The target is a PaaI family thioesterase from Epsilonproteobacteria.

Target sequence: MMRQEELEMEERVDMEDETSDTEFEQVKLATHQSINHTLCGVLLELDVGYAKVALDTVQEMSVDDMGLVHGGFTFGAADFAAMAAINDPNVVLVNSECRFLSPVKVGERIIFEARALTQEGRKRQVHVVGKFEEIKVFEGHFLTVILDAHVLELKLLKEKEQQEKEE

Starting binder sequence: QTNEEALRRFLGRNPSEEELARVKKFLQELRFETDEQKQVRQDLLLALNNLIRAKRRGSRAGQARARRAAYAAVRGHDLGDEFIEFLQ

A model of the two together, with the target as the first chain:
């Protein structure tokens, strides 16, 4: 039977976590909020360093009359999962190395699980596995960087500075 | 009965993590044709995930916030009668 001191310690910890964690407990998607869910998938789960995305493959993704899904859509959903796993408004993809391990046919639902591996300064690496049922159809590593601001803001500021120098 | 009314009734009973997990699984298996419905499902699933986390940590404020997010996600939207029936 747990001692009274142990019960009081557990209760105190819970209350302190509640007070300090109210904003942390609400995990929200902080990037890619306007993504096209039909073409890029739907986020099913989100946690620190983890995301699960479902891609329901549709006719618009087909490359032929057999219903072969273009690998770009498989990659697109995997990338969405990777970016969501980092979940920073200023995340950008820098590099990806991946393999397409089995063909995907229109009508199949692919589940992508993304896990952040390590971080080195602003660099974040994410491992993504995509499966149709039990069959692995995709696997990749995504190298990302977290910038100081939105990439398009930084690009605009750089163009403005260059323009002023040339005048 | 609207999806929001059914959800309020269900979550107001303070369902267990197992019950919440079953609702999540049901939502994940549904197929929707519109991006609006897909977005509502995504928002609702994230709210339910946050509710489960708040319950595990004993956070009453977190649970209330997650419930409000869940209600807001479905407000004015139609996820179908199958969802309402499943919540009973």
């Amino acid at each position: 039977m747990m001692r009274q001191e142990e019960l009081e310690m557990e209760e105190r910890v819970d209350m302190e976590d509640e007070t300090s964690d109210t904003e942390f407990e609400q995990v929200k998607l902080a990037t890619h909020q306007s993504i096209n869910h039909t073409l890029c998938g739907v986020l099913l789960e989100l946690d620190v360093g983890y995301a699960k995305v479902a891609l329901d493959t549709v006719q618009e993704m087909s490359v032929d009359d057999m219903g072969l899904v273009h690998g770009g859509f498989t990659f697109g959903a995997a990338d969405f999962a990777a970016m969501a796993a980092i979940n920073d408004p200023n995340v950008v993809l820098v590099n990806s190395e991946c393999r397409f391990l089995s063909p995907v046919k229109v009508g199949e639902r692919i589940i992508f699980e993304a896990r952040a591996l390590t971080q080195e300064g602003r660099k974040r690496q994410v491992h993504v596995v995509g499966k149709f049922e039990e069959i692995k159809v995709f696997e990749g590593h995504f190298l990302t960087v977290i910038l100081d601001a939105h990439v398009l803001e930084l690009k605009l500021l750089k163009e403005k500075e260059q323009q002023e120098k040339e005048e | 009965q609207t999806n929001e009314e059914a959800l309020r009734r269900f979550l107001g009973r303070n369902p267990s993590e197992e019950e919440l997990a079953r609702v999540k699984k049901f939502l994940q298996e549904l197929r929707f044709e519109t991006d609006e419905q897909k977005q509502v499902r995504q928002d609702l699933l994230l709210a339910l995930n946050n509710l489960i986390r708040a319950k595990r940590r004993g956070s009453r404020a977190g649970q209330a916030r997650a419930r409000r997010a869940a209600y807001a996600a479905v407000r004015g939207h139609d996820l179908g009668d199958e969802f309402i029936e499943f919540l009973q």

Every structure and binding outcome here comes from prediction, and none has been measured.

The first design makes E19Q and R60D, in binder helices 2 and 4, where neither Glu19 nor Arg60 keeps steady contact with the target. It ranks worse than the starting binder, which remains the working design. The new residues find no lasting partners either, so the contacts don't explain the drop.

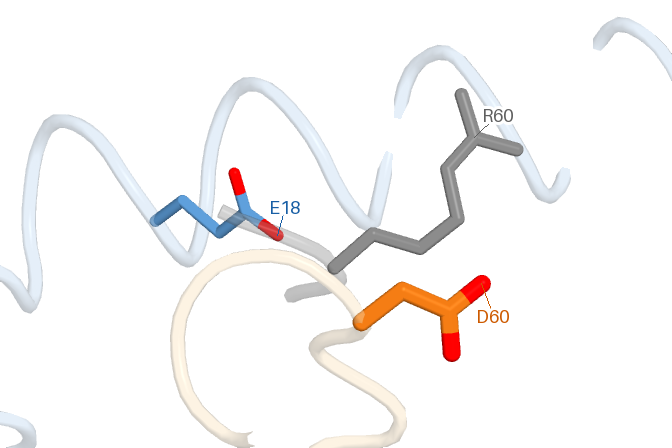
R60D and target Glu18, with the old side chain in gray, the new one in orange and target residues in blue. Throughout, dashed lines are the polar contacts of just the one model drawn; a bond that most other predictions lack is treated as absent in the text.

Next come K38R and L46F in helix 3. Binder Lys38 lies against target His37 and Val42 and hydrogen-bonds to Thr38, while binder Leu46 rests on target Leu43. The pair is predicted to impair binding severely. No reliable complex emerges; the larger side chains may not fit, though either mutation could be responsible.

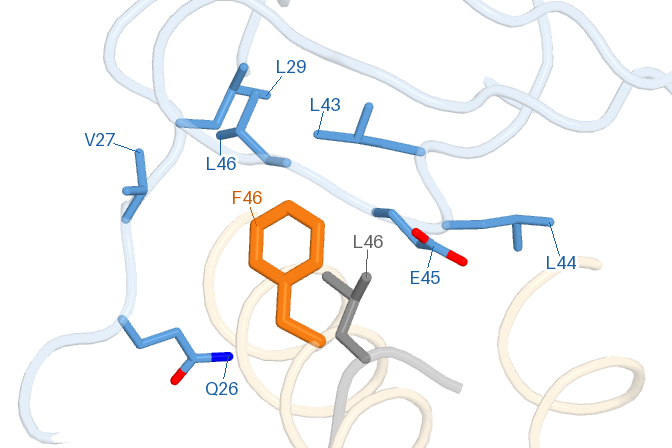
L46F among target Gln26, Val27, Leu29 and Leu43 to Leu46.

D35S and R53Q change opposite ends of helix 3. Binder Asp35 hydrogen-bonds to the backbone and side chain of target Thr38. Binder Arg53 touches target Val27, hydrogen-bonds to the Leu46 backbone and forms a salt bridge with Asp47. This design scores far below the working design and cannot be placed with confidence. The shorter, neutral replacements plausibly give up polar anchors.

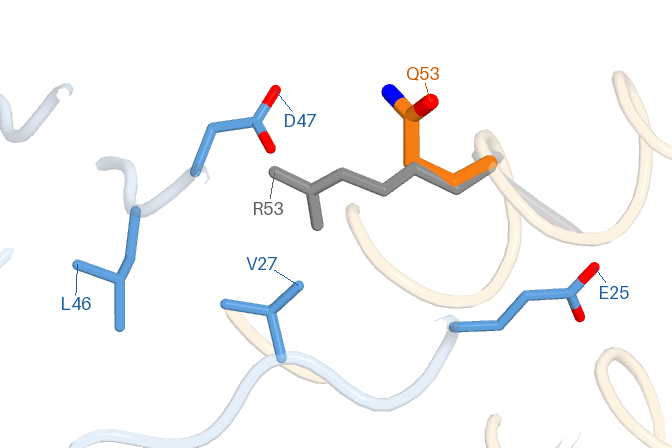
R53Q, overlaid on the earlier design's pose, near target Val27, Leu46 and Asp47.

N49Q lengthens binder Asn49, a helix 3 residue that only grazes target Leu44, Glu45 and Leu46. The result is expected to be a stronger binder and becomes the working design. Gln49 hydrogen-bonds to the backbone of target Leu46, probably because the extra methylene brings its amide within reach. Elsewhere, binder Asp35 gains contacts with target His37, and binder Ala61 meets target Asp17.

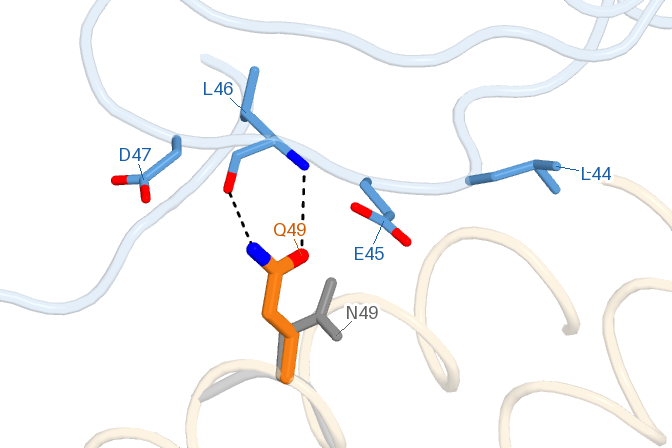
N49Q beside target Leu44 to Asp47, with the old binder overlaid on the new pose.

The next design combines E5Q, Q28E, D35Q and R65K. Binder Glu5 has no steady partner, while Gln28 lies on target Leu44 and bonds through its own backbone to target Arg109. Binder Asp35 hydrogen-bonds to target His37 and Thr38, and binder Arg65 rests on target Gln26. The combination is superior by the score, and all four mutations carry forward. Gln35 bonds to the backbones of target Ile35 and His37, Glu28 and Lys65 keep their predecessors' contacts, and Gln5 brushes target Met2. The backbone of binder Gly62 also gains a bond to target Gln26. The longer reach at 35 may help, but its share cannot be separated out.

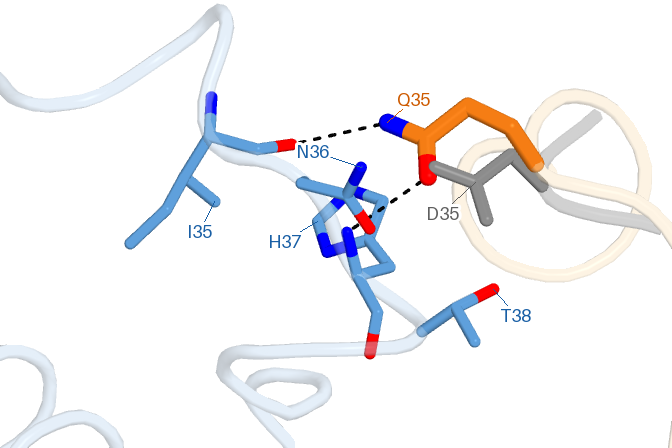
D35Q beside target Ile35, Asn36, His37 and Thr38.

E29Y, L30E, L45V and N50S arrive together. Binder Glu29 skims target Arg109, to which the backbone of binder Leu30 hydrogen-bonds. Binder Leu45 covers target Leu44, and binder Asn50 touches target Gln26 and bonds to the Val27 backbone. The design ranks far worse, with no dependable pose. Less hydrophobic cover at 45 and less reach at 50 are both possible causes.

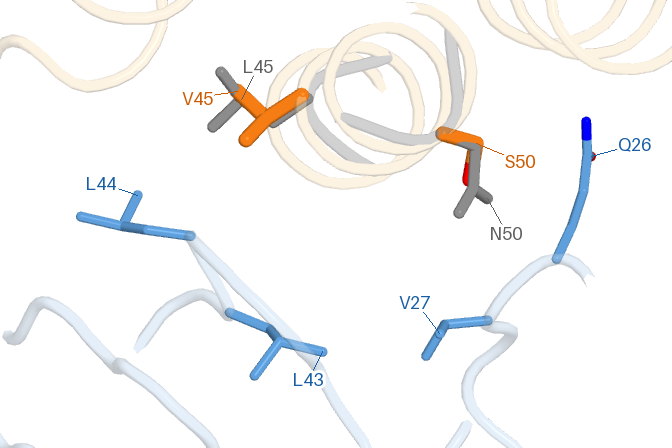
N50S and L45V, overlaid on the earlier design's pose, with target Gln26, Val27, Leu43 and Leu44.

Another design makes K24L, R41M, Q42W and Q49H. Binder Lys24 grazes target Leu44, and binder Arg41 sits near the similarly charged target Arg109. Binder Gln42 and Gln49 lie along a target strand, bonding to the backbones of its Leu43 and Leu46 respectively. Predicted binding is much weaker, and the binder's placement becomes uncertain. I suspect the aromatic rings cannot reproduce the glutamines' hydrogen bonds, though neither is tested alone.

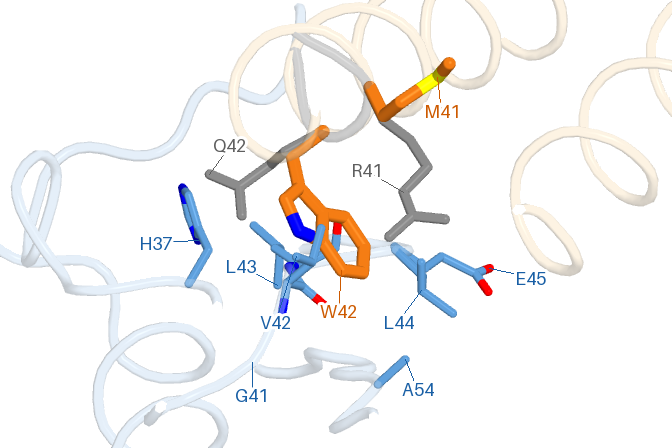
Q42W and R41M, overlaid on the earlier design's pose, with target His37 and Gly41 to Glu45.

R41Q and R57A remove two arginines from helix 3: Arg41, near target Arg109, and Arg57, which leans on target Phe24. This pair scores far above the working design, and both mutations are kept. Gln41 settles against target Val42, and Ala57 still touches Phe24. Binder Lys24 gains a bond to the target Leu44 backbone and binder Ser59 meets Phe24, although binder Lys38 trades its hydrogen bond to target Thr38 for simple packing. Relief of charge repulsion is a likely contributor, but the gain belongs to the pair.

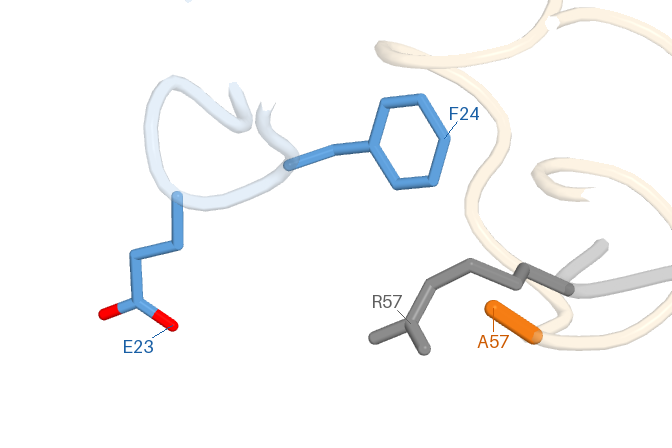
R57A beside target Glu23 and Phe24.

E29I, Q42L, L45F and A61L all install hydrophobic side chains. Binder Glu29 hardly reaches target Arg109, Gln42 bonds to the target Leu43 backbone, Leu45 sits on target Leu44, and Ala61 lies against target Glu18 and Asp21. By the score the design is far inferior, and it yields no trustworthy complex. Leucine cannot make the side-chain hydrogen bond at 42, and added bulk at 45 or 61 may crowd the interface.

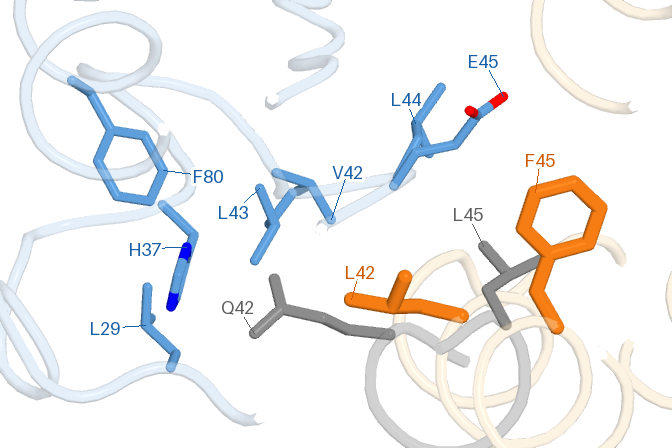
Q42L and L45F with target Leu29, His37, Val42 to Glu45, and Phe80.

E28Y and G62W put aromatics in place of binder Glu28, which contacts target Leu44 and Arg109, and binder Gly62, which just brushes target Phe24. The design ranks worse. Tyr28 keeps the old contacts and adds target Lys52, and Trp62 rests on Phe24. However, binder Lys24 loses its bond to target Leu44 and binder Ser59 leaves Phe24, suggesting that the rings gain contact at their neighbours' expense.

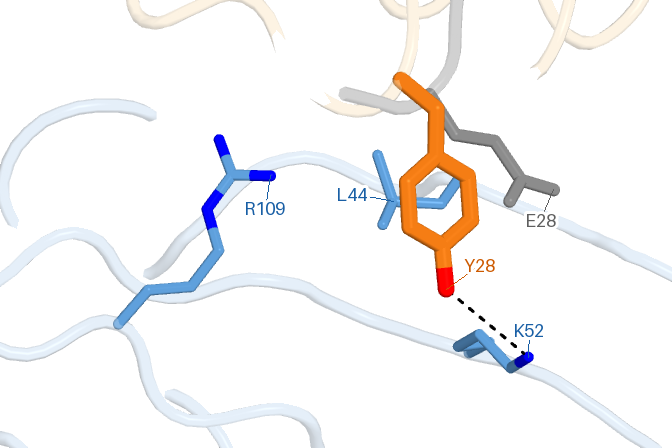
E28Y with target Leu44, Lys52 and Arg109.

T34D and Q49N alter binder Thr34, a loop residue with no steady partner, and Gln49, which bonds to the target Leu46 backbone. Together they are predicted to impair binding. Asp34 remains unengaged, while Asn49 bonds to the target Leu44 backbone instead and binder Lys24 loses its own bond there. This agrees with the earlier single mutation favoring glutamine's reach, though T34D could contribute.

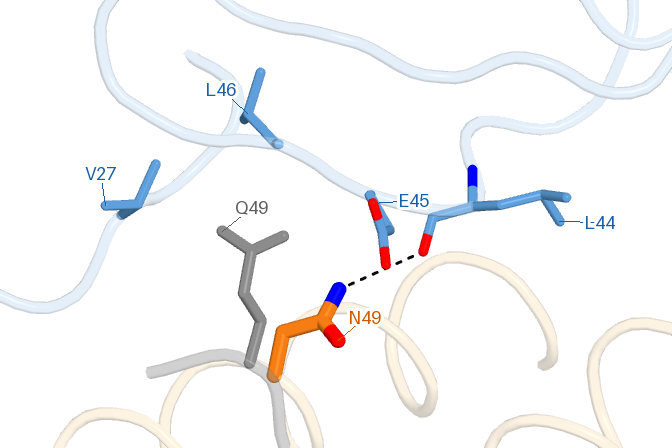
Q49N near target Val27, Leu44, Glu45 and Leu46.

R9E and E29Q follow. Binder Arg9, in helix 1, lies against target Met1 and Met2 and bonds to the Met1 backbone; binder Glu29 only skims target Arg109. The design scores about level with the working design, which stays in place. Gln29 remains marginal and Glu9 lets go of the target, so those contacts with the target's N terminus probably add little.

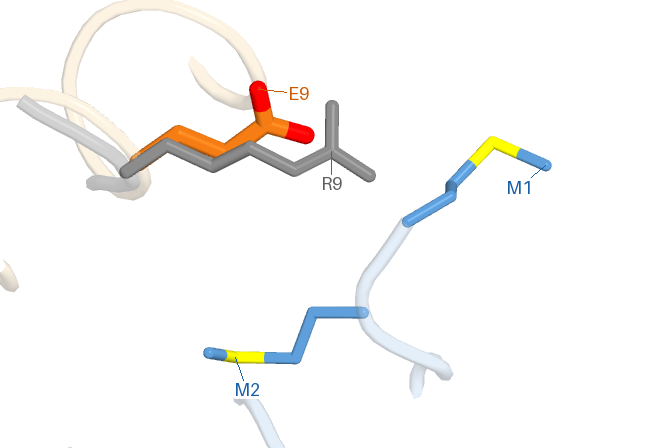
R9E with target Met1 and Met2.

The next set is Q35D, Q39Y, S59D and K65R. Binder Gln35 bonds to the target backbone at Ile35 and His37, and binder Gln39 to the His37 side chain. Binder Ser59 bonds to target Asp21 and touches Phe24, while binder Lys65 lies on target Glu18 and Gln26. This is expected to be a much weaker binder, with no well-defined pose. Asp59 may repel target Asp21, and the mutations at 35 and 39 may loosen the hold on His37.

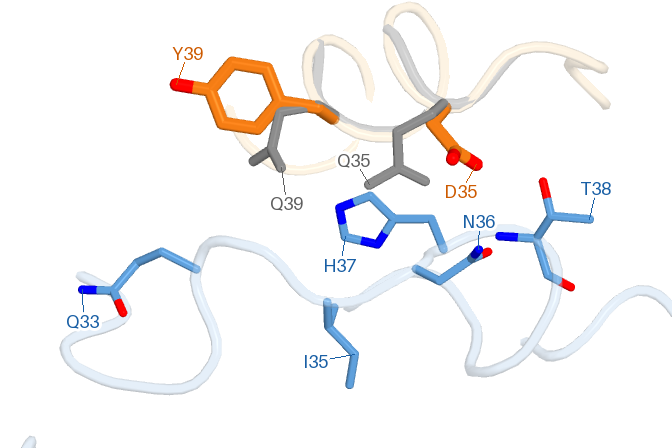
Q35D and Q39Y, overlaid on the earlier design's pose, with target Gln33 and Ile35 to Thr38.

E29D, Q39M, L45D and A64Y span three helices. Binder Glu29 grazes target Arg109, Gln39 bonds to target His37, Leu45 covers target Leu44, and Ala64 sits against target Asp14 and Asp17. The design falls far below the working design in score and finds no convincing placement. A carboxylate facing leucine and the missing amide at 39 are plausible culprits, neither of them isolated.

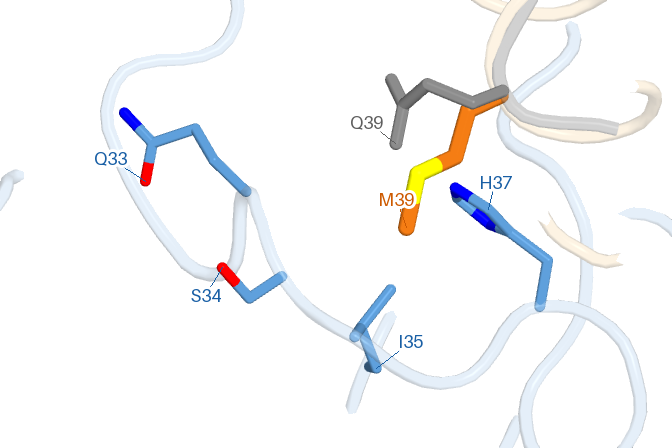
Q39M with target Gln33, Ser34, Ile35 and His37.

Q41F and G62V replace binder Gln41, which rests on target Val42, and Gly62, which lightly touches target Phe24. The result is inferior by the score. Phe41 scarcely meets Val42, Val62 contacts target Gln26, and binder Ala54 and Ser59 both lose Phe24. As with tryptophan, a side chain at 62 may disturb the packing around Phe24, though both designs carry a second mutation.

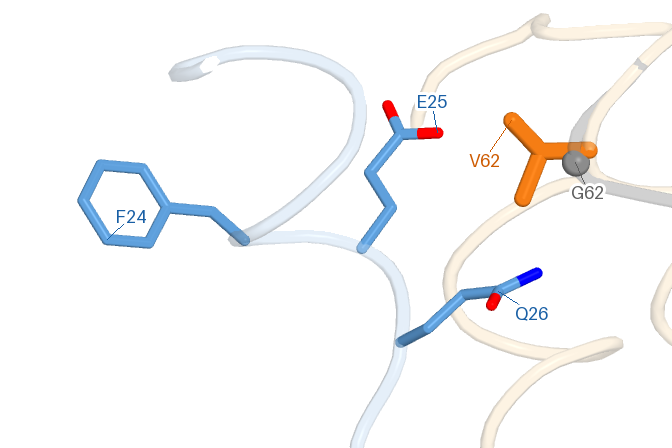
G62V beside target Phe24, Glu25 and Gln26.

R9Y, E28Y, E29I and R53N are made together. Binder Arg9 touches target Met1 and Met2, binder Glu28 contacts target Leu44 and Arg109, and binder Glu29 skims that arginine. Binder Arg53 lies on target Phe24, bonds to the Leu46 backbone and pairs with Asp47. The design ranks far worse. Tyr9 disengages, Ile29 stays peripheral, and Tyr28 adds a bond to target Glu45, while binder Lys24 loses its bond to target Leu44. Asn53 retains only Phe24. Since losing the Arg9 contacts was tolerated earlier, the lost Arg53 bonds are a likelier cause, perhaps compounded by Tyr28.

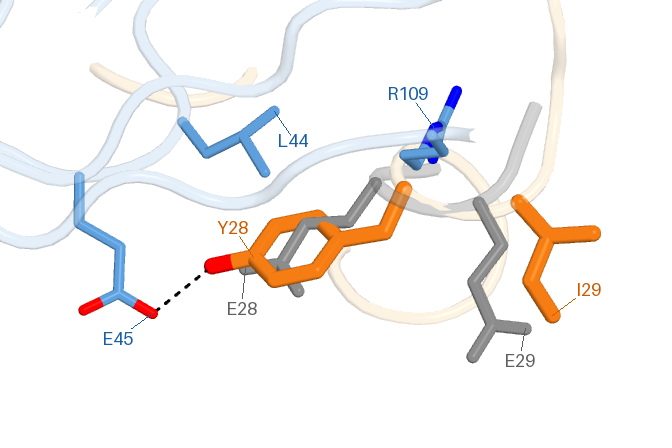
E28Y and E29I with target Leu44, Glu45 and Arg109.

The best design overall carries E5Q, Q28E, D35Q, R41Q, N49Q, R57A and R65K. It ranks far better than the start, and its interface is predicted with confidence.

Final binder sequence: QTNEQALRRFLGRNPSEEELARVKKFLEELRFETQEQKQVQQDLLLALQNLIRAKRAGSRAGQAKARRAAYAAVRGHDLGDEFIEFLQ

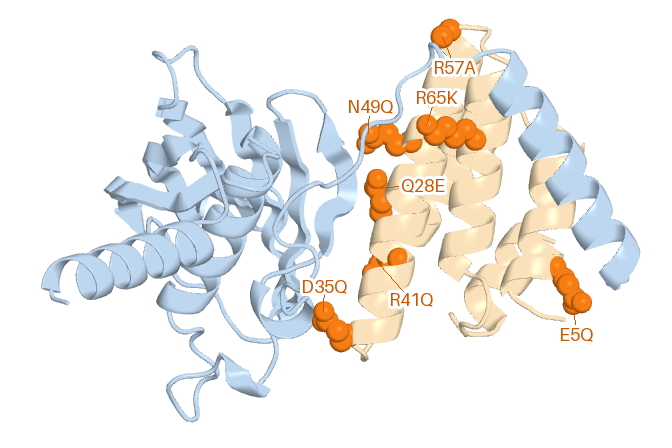
The whole final complex, with the target pale blue, the binder pale orange and side chains that differ from the start as orange spheres.

The predictions favor a binder whose helix 3 offers long polar side chains to the target's exposed backbone: Gln35 for target Ile35 and His37, Gln42 for target Leu43, and Gln49 for target Leu46. Of these, only Gln49 is tested alone. Around them, binder Gln39 bonds to target His37, Asn50 to the target Val27 backbone, and Arg53 to target Asp47. Binder leucines 45 and 46 supply hydrophobic packing on target Leu44 and Leu43. A neutral glutamine appears to suit binder position 41, and the small binder residues Ala54, Ala57 and Ser59 accommodate target Phe24. Binder Arg8, Arg67, Arg68 and Arg75 pair with the target's acidic Glu11, Asp14 and Glu18, although no mutation probes them.

Judging from combined mutations, the predictions disfavor positive charge at binder position 41, shortening Arg53, replacing the amides at 39 and 42 or the central leucines, and adding bulk at 28 or at the start of helix 4.